A lysine on a strand, one of several basic side chains in the site, met the last residue of a 74-residue minibinder. It belonged to the target, a CYTH domain-containing protein from Diptera. Every structure and outcome here was computed, not measured in a laboratory.

Target sequence: MSDPESSRNVEIKARLGSDENYKAAVEIARNLTSTDGEVIKQRDVFFNSREGRLKLRYMSDCNMLIYYARDDEAGPKLSNYYTVKVEDASTLEHVLTTSNGTRGIVQKERLLFIHENTRIHLDKVENLGNFLEFEVVLKPGEKVEQGQEFAEKMMKIFKIREEDLLTGAYLDLLVGKQ

Starting binder: DLRPLTVSEFRREIGRQWRERTGKSPRTMSEREYAEHAAAILREARNDPELARRYGPAARRLIELRLRALLSID

At the start, binder Arg27, in a loop, and Glu31, Arg32 and Tyr34, on helix 2, lay along target residues 30 to 38. Helix 3 crossed target Leu112 and Ile114, and the tail reached target Lys13, Lys55, Arg57, Lys108 and Arg110. Each mutant was made from the incumbent, the best design so far, and every change refers to the binder.

Carrying Arg68Leu and Asp74Tyr, the binder was predicted to bind far less well than the incumbent. In the tail, Asp74 had formed a salt bridge with target Lys13 and a hydrogen bond to the backbone of target Tyr170. Tyrosine lost both, though it bonded to target Glu11. Position 68 on helix 3 only grazed the target in either form, so the missing charge at 74 was the likelier cause.

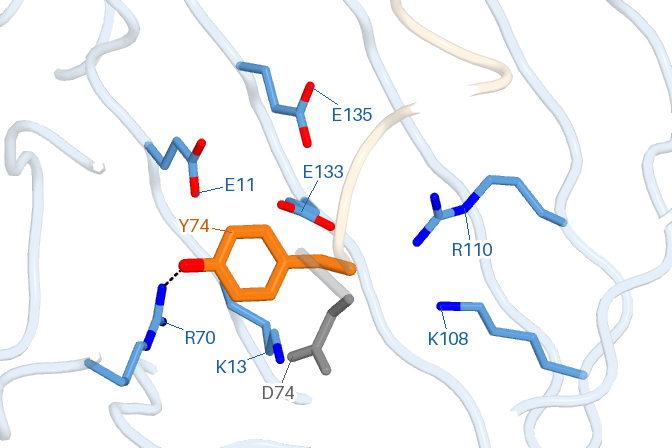
Asp74Tyr, with the old side chain in gray, the new in orange, and target residues including Glu11, Lys13 and Arg110 in blue. Throughout, dashed lines are the polar contacts of just the one model drawn; the text follows the consensus of the predictions, so the two can differ.

For Glu31Gln, Arg32Trp and Leu62Arg, predicted binding deteriorated sharply. Glu31 and Leu62, the latter on helix 3, had both rested against target Ile114, while Arg32 had paired with target Asp61. The mutant could not be placed with confidence. A lost salt bridge or a charge forced against isoleucine could have been responsible.

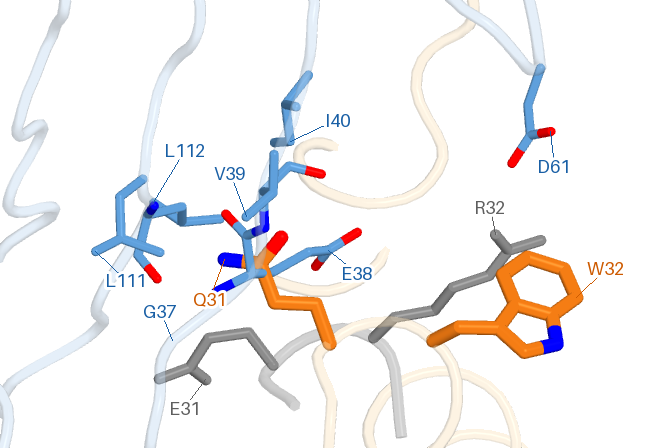
Glu31Gln and Arg32Trp, laid onto the earlier design's pose, near target Glu38, Asp61 and Leu112.

The Arg27Gln, Asp74Ile form was expected to grip the target less tightly. Gln27 kept the backbone pairing with target Asp36 and removed a positive charge from beside target Arg30. Ile74, however, retained only a backbone hydrogen bond to target Lys108, suggesting that a hydrocarbon was a poor substitute for a carboxylate in this basic pocket.

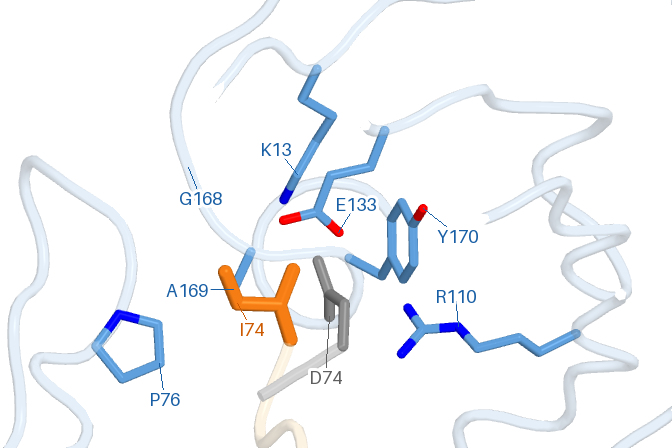
Asp74Ile among target Lys13, Arg110, Ala169 and Tyr170.

The computed affinity of the Glu31Arg, Arg32Tyr, Tyr34Leu mutant came out far behind the incumbent's. These helix 2 changes reversed the charge at 31, removed the partner of target Asp61 and replaced the ring lying on target Thr35. No reliable pose emerged, so contacts could not show which mattered.

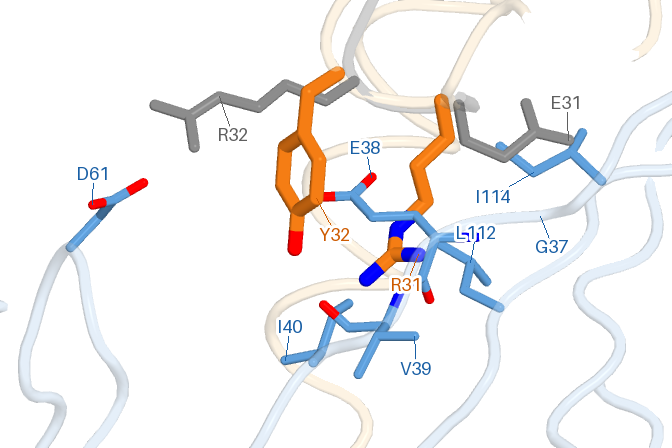
Glu31Arg and Arg32Tyr, laid onto the earlier design's pose, near target Glu38, Asp61 and Ile114.

Tyr34Leu and Ile73Arg were predicted to leave the binder about equally potent at binding. Leu34 let go of target Thr35, apparently a dispensable contact. In the tail, Arg73 kept isoleucine's backbone bond to target Lys55 and its packing against target Tyr68, while trading target Tyr81 for Lys77. The starting design remained the incumbent.

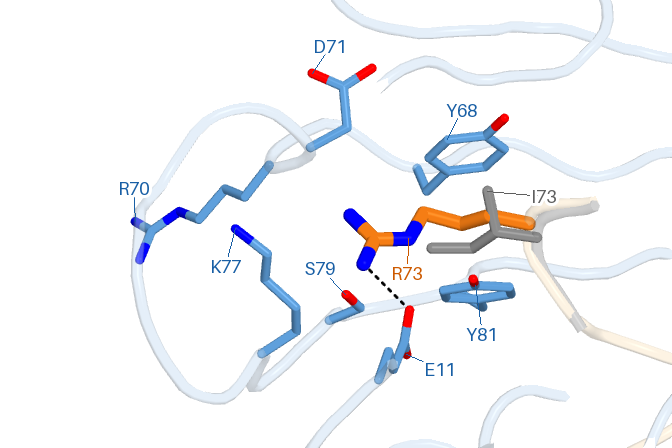
Ile73Arg beside target Tyr68, Lys77 and Tyr81.

Carrying Arg11Met, Glu31Gln and Leu71Thr, the binder was essentially unchanged in modelled binding. Position 11 on helix 1 stayed peripheral. Gln31 lost the hydrogen bond to the backbone of target Ile114 but still packed there, and Thr71, ending helix 3, added hydrogen bonding to target Tyr81 and contact with Thr83. Tolerance of Glu31Gln here pointed to Arg32Trp or Leu62Arg as the trouble in the earlier mutant that shared it.

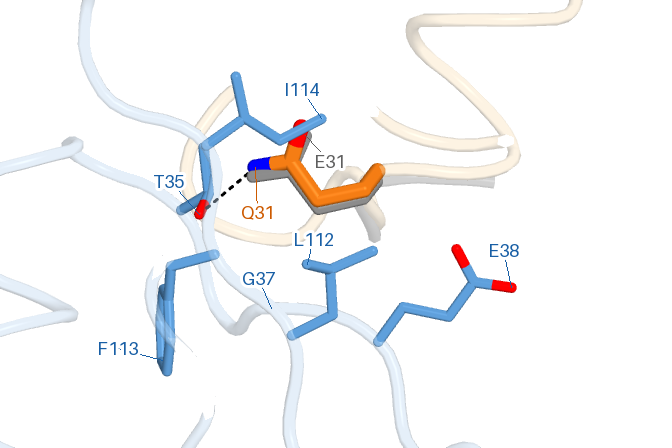
Glu31Gln beside target Glu38, Leu112 and Ile114.

For Ser30Thr and Leu71Ile, predicted binding improved. Loop position 30 only brushed the target before and after. Ile71 kept leucine's contacts with target Met64 and Tyr81 and also reached Thr83, so its branching may have fitted that strand surface better, though neither change was tested alone. Both were carried forward.

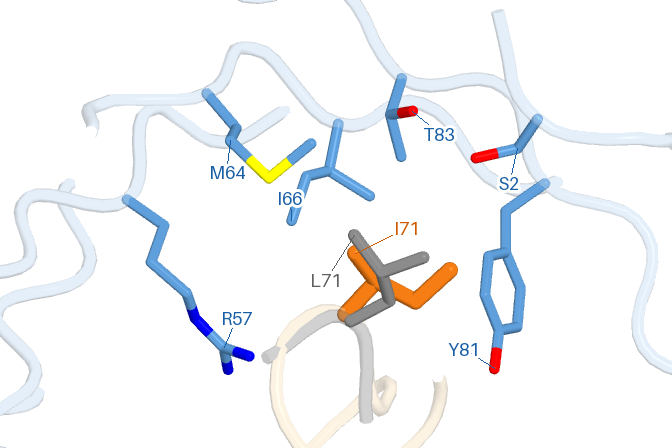
Leu71Ile against target Met64, Tyr81 and Thr83.

The Glu31Pro, Arg68Gly form was modelled as gripping the target more tightly. Pro31 gave up glutamate's hydrogen bonds but stayed against target Gly37, Glu38, Leu112 and Ile114, while Gly68 largely withdrew from target Arg119. Binder Arg27 gained a salt bridge with target Asp36. Proline may have steadied the start of helix 2, and removing Arg68 may have eased repulsion between arginines. Both changes entered the incumbent.

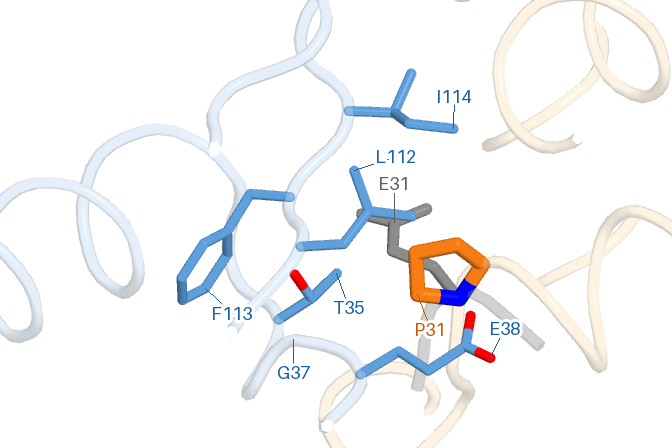
Glu31Pro against target Gly37, Glu38, Leu112 and Ile114.

The predicted affinity of the Leu65Phe, Asp74Leu mutant fell far behind. On helix 3, Phe65 extended leucine's packing to target Thr118 and Arg119, although binder Arg61 lost its hold on target Val137. Leu74 forfeited the links to target Lys13 and Tyr170. That loss was the probable cause, but a cost from the larger ring could not be excluded.

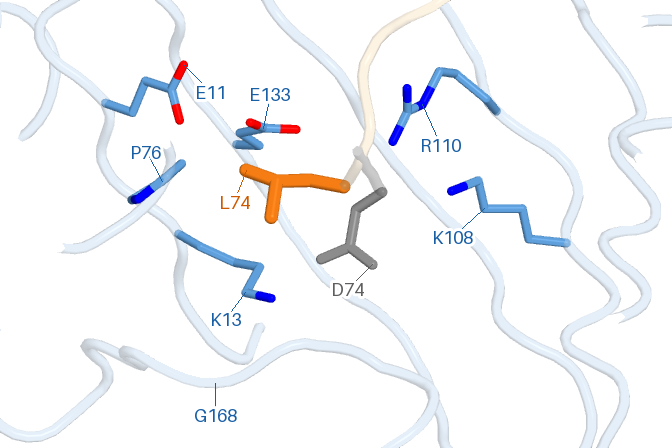
Asp74Leu among target Lys13, Lys108 and Glu133.

Arg11Gly, Arg32Lys and Ala69Thr were predicted to render the binder far less potent at binding. Gly11 lost the bond that Arg11 now made to the backbone of target Ile114. Lys32 made no lasting contact where arginine had held target Glu38 through its backbone, and binder Arg27 lost its backbone pairing with target Asp36. Thr69 on helix 3 still packed against target Leu112 and His121, so loosening around helix 2 and the preceding loop was a plausible explanation.

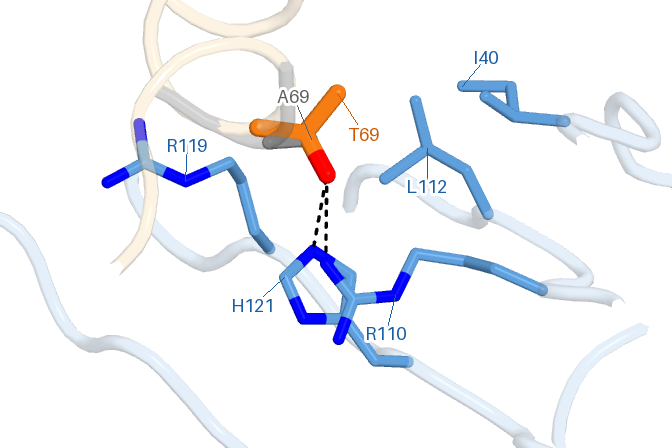
Ala69Thr near target Arg110, Leu112 and His121.

Carrying Ser8Asn, Arg61Met and Arg66Tyr, the binder was improved in predicted binding. On helix 1, Ser8 had hardly reached target Glu116, whereas asparagine hydrogen-bonded to it and to His115. On helix 3, Met61 replaced arginine's hydrogen bonds with packing across target Asn117, Val137 and Lys139, and Tyr66 exchanged a salt bridge with target Glu38 for contact with Leu112. The new polar anchor, the added nonpolar contact or both may have helped. All three changes were kept.

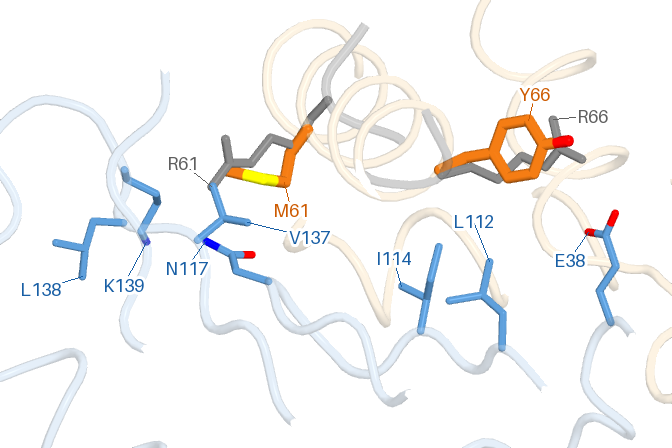
Arg61Met and Arg66Tyr with target Glu38, Leu112, Asn117, Val137 and Lys139.

For Arg11Ile, Met29Ile and Ile73Glu, computed binding persisted about unchanged. Ile11 lost the bond to the backbone of target Ile114, and loop position 29 remained marginal. Glu73 stayed against target Tyr68, hydrogen-bonded to it and formed a salt bridge with target Arg53. Gains and losses may have cancelled, and the incumbent stood.

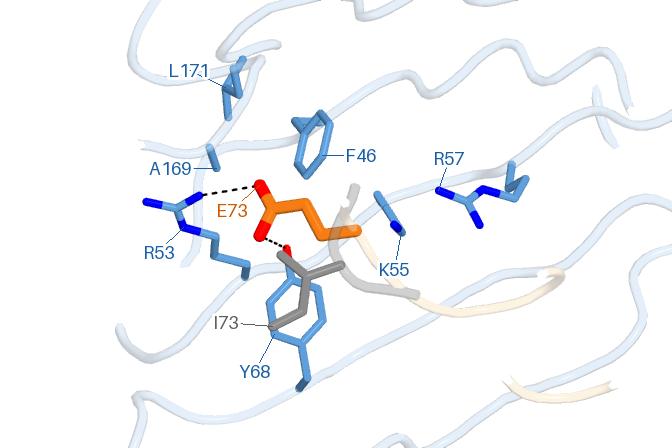
Ile73Glu near target Arg53, Tyr68 and Ala169.

The Ala69Leu, Asp74Gln form was expected to grip the target far less tightly. Leu69 reached beyond target Leu112 to Ile40 and Arg110. Gln74 merely rested against target Glu133, without aspartate's salt bridge or hydrogen bonds. Polarity alone seemed insufficient at 74, although added bulk at 69 may also have cost something.

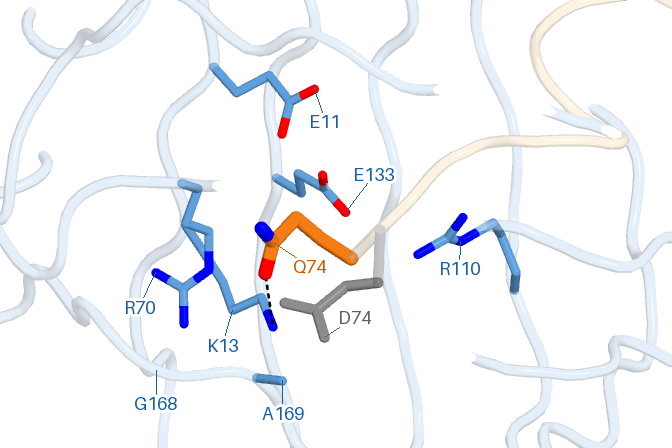
Asp74Gln among target Lys13, Arg110 and Glu133.

The modelled affinity of the Met61His, Glu64Ala, Leu70Ile mutant came out behind. Along helix 3, His61 hydrogen-bonded to target Asn117 but left Val137 and Lys139, and Ala64 lost a backbone bond to target Arg119. Ile70 reproduced leucine's contacts with target Arg57 and Met59. The cost more likely lay around 61 and 64, or in the reduced bonding of binder Asn8 to target Glu116.

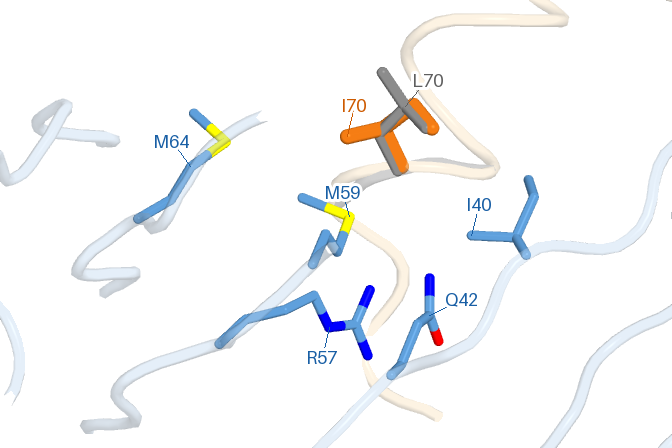
Leu70Ile near target Ile40, Arg57 and Met59.

Ile71Asp and Ser72Val were predicted to make the binder less potent at binding. Asp71 abandoned target Met64 and Thr83 for a salt bridge with Lys108. In the tail, Val72 packed against target Ile66 and Tyr81 but lacked serine's hydrogen bond to Arg110. Binder Asp74 also lost its salt bridge with target Lys13, suggesting that the new contacts had pulled the tail out of place.

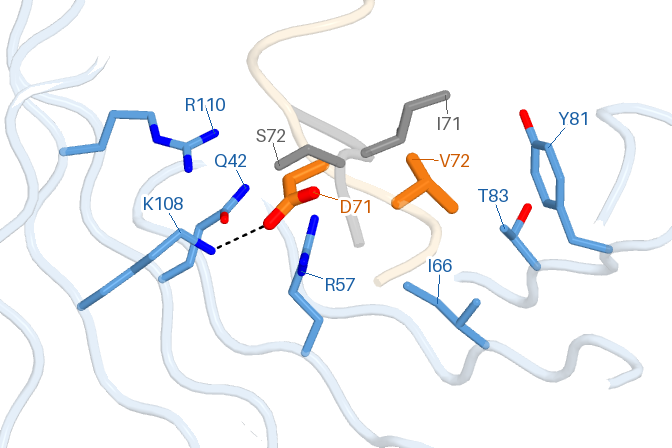
Ser72Val and Ile71Asp among target Arg57, Ile66, Tyr81, Lys108 and Arg110.

Carrying Arg11Phe and Asp74Val, the binder was greatly impaired in predicted binding. Phe11 packed against target Ile114 instead of bonding to its backbone. Val74 still touched target Lys13 and Tyr170, but its side chain offered neither charge nor hydrogen bonding. Simply occupying the pocket appeared inadequate.

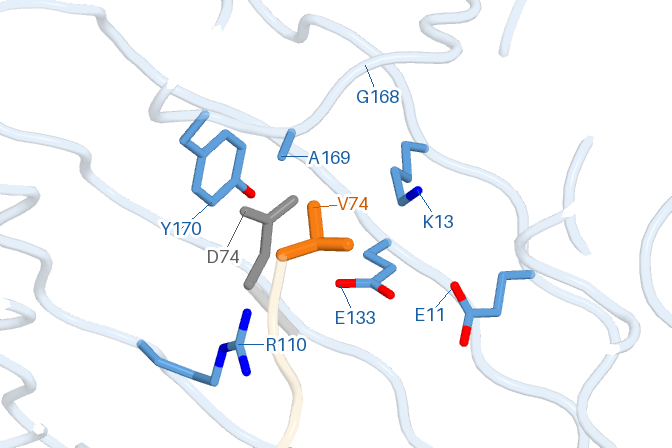
Asp74Val among target Lys13, Glu133 and Tyr170.

For Arg27Lys, Glu64Ile and Ile73Glu, predicted binding stayed about the same. Lys27 lost both the salt bridge with target Asp36 and the close approach to like-charged Arg30, but kept its backbone pairing. Ile64 preserved the backbone bond to target Arg119. Glu73 added salt bridges with target Arg53 and Arg70, yet the richer contacts brought no net gain, and the changes were not kept.

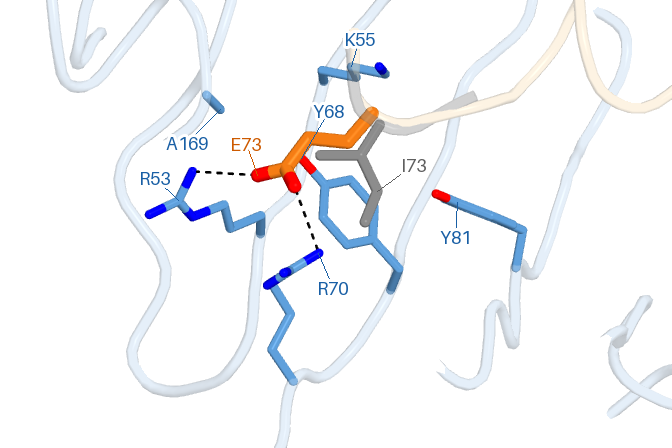
Ile73Glu among target Arg53, Lys55, Tyr68 and Arg70.

The best design overall carried Ser8Asn, Ser30Thr, Glu31Pro, Arg61Met, Arg66Tyr, Arg68Gly and Leu71Ile. It was predicted to bind far better than the start, with a confidently modelled interface.

Final binder: DLRPLTVNEFRREIGRQWRERTGKSPRTMTPREYAEHAAAILREARNDPELARRYGPAARMLIELYLGALISID

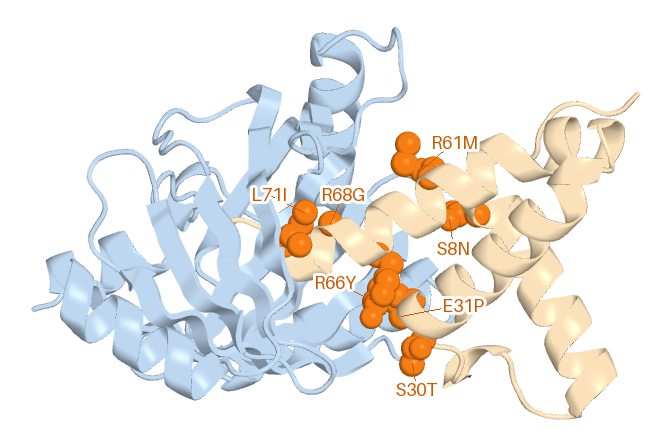
The whole final complex, with the target in pale blue, the binder in pale orange and side chains that differ from the start as orange spheres.

Above all, the predictions favored aspartate at binder position 74, paired with target Lys13 and bonded to the backbone of target Tyr170. Every mutant with an aromatic, aliphatic or amide side chain there fared worse, usually by far, though each carried another change too. Nearby, they favored a small hydrogen-bonding Ser72 facing target Arg110 and a branched, uncharged Ile71 on target Met64 and Thr83.

Along helix 3, the favored design placed largely nonpolar side chains (Met61, Leu62, Leu65, Tyr66 and a small Ala69) over target Leu112, Ile114 and Val137. Pro31 packed on the same patch, Asn8 hydrogen-bonded to target His115 and Glu116, and the backbones of Arg27 and Arg32 held target Asp36 and Glu38. The gains came in groups, so individual credit remained uncertain. Binder positions 11, 34 and 73 tolerated quite different side chains, and extra salt bridges at 73 brought no evident benefit. The predictions argued against removing the charge at 74 and, less cleanly, against replacing Arg32, enlarging Ala69 or combining an acid at 71 with a nonpolar residue at 72.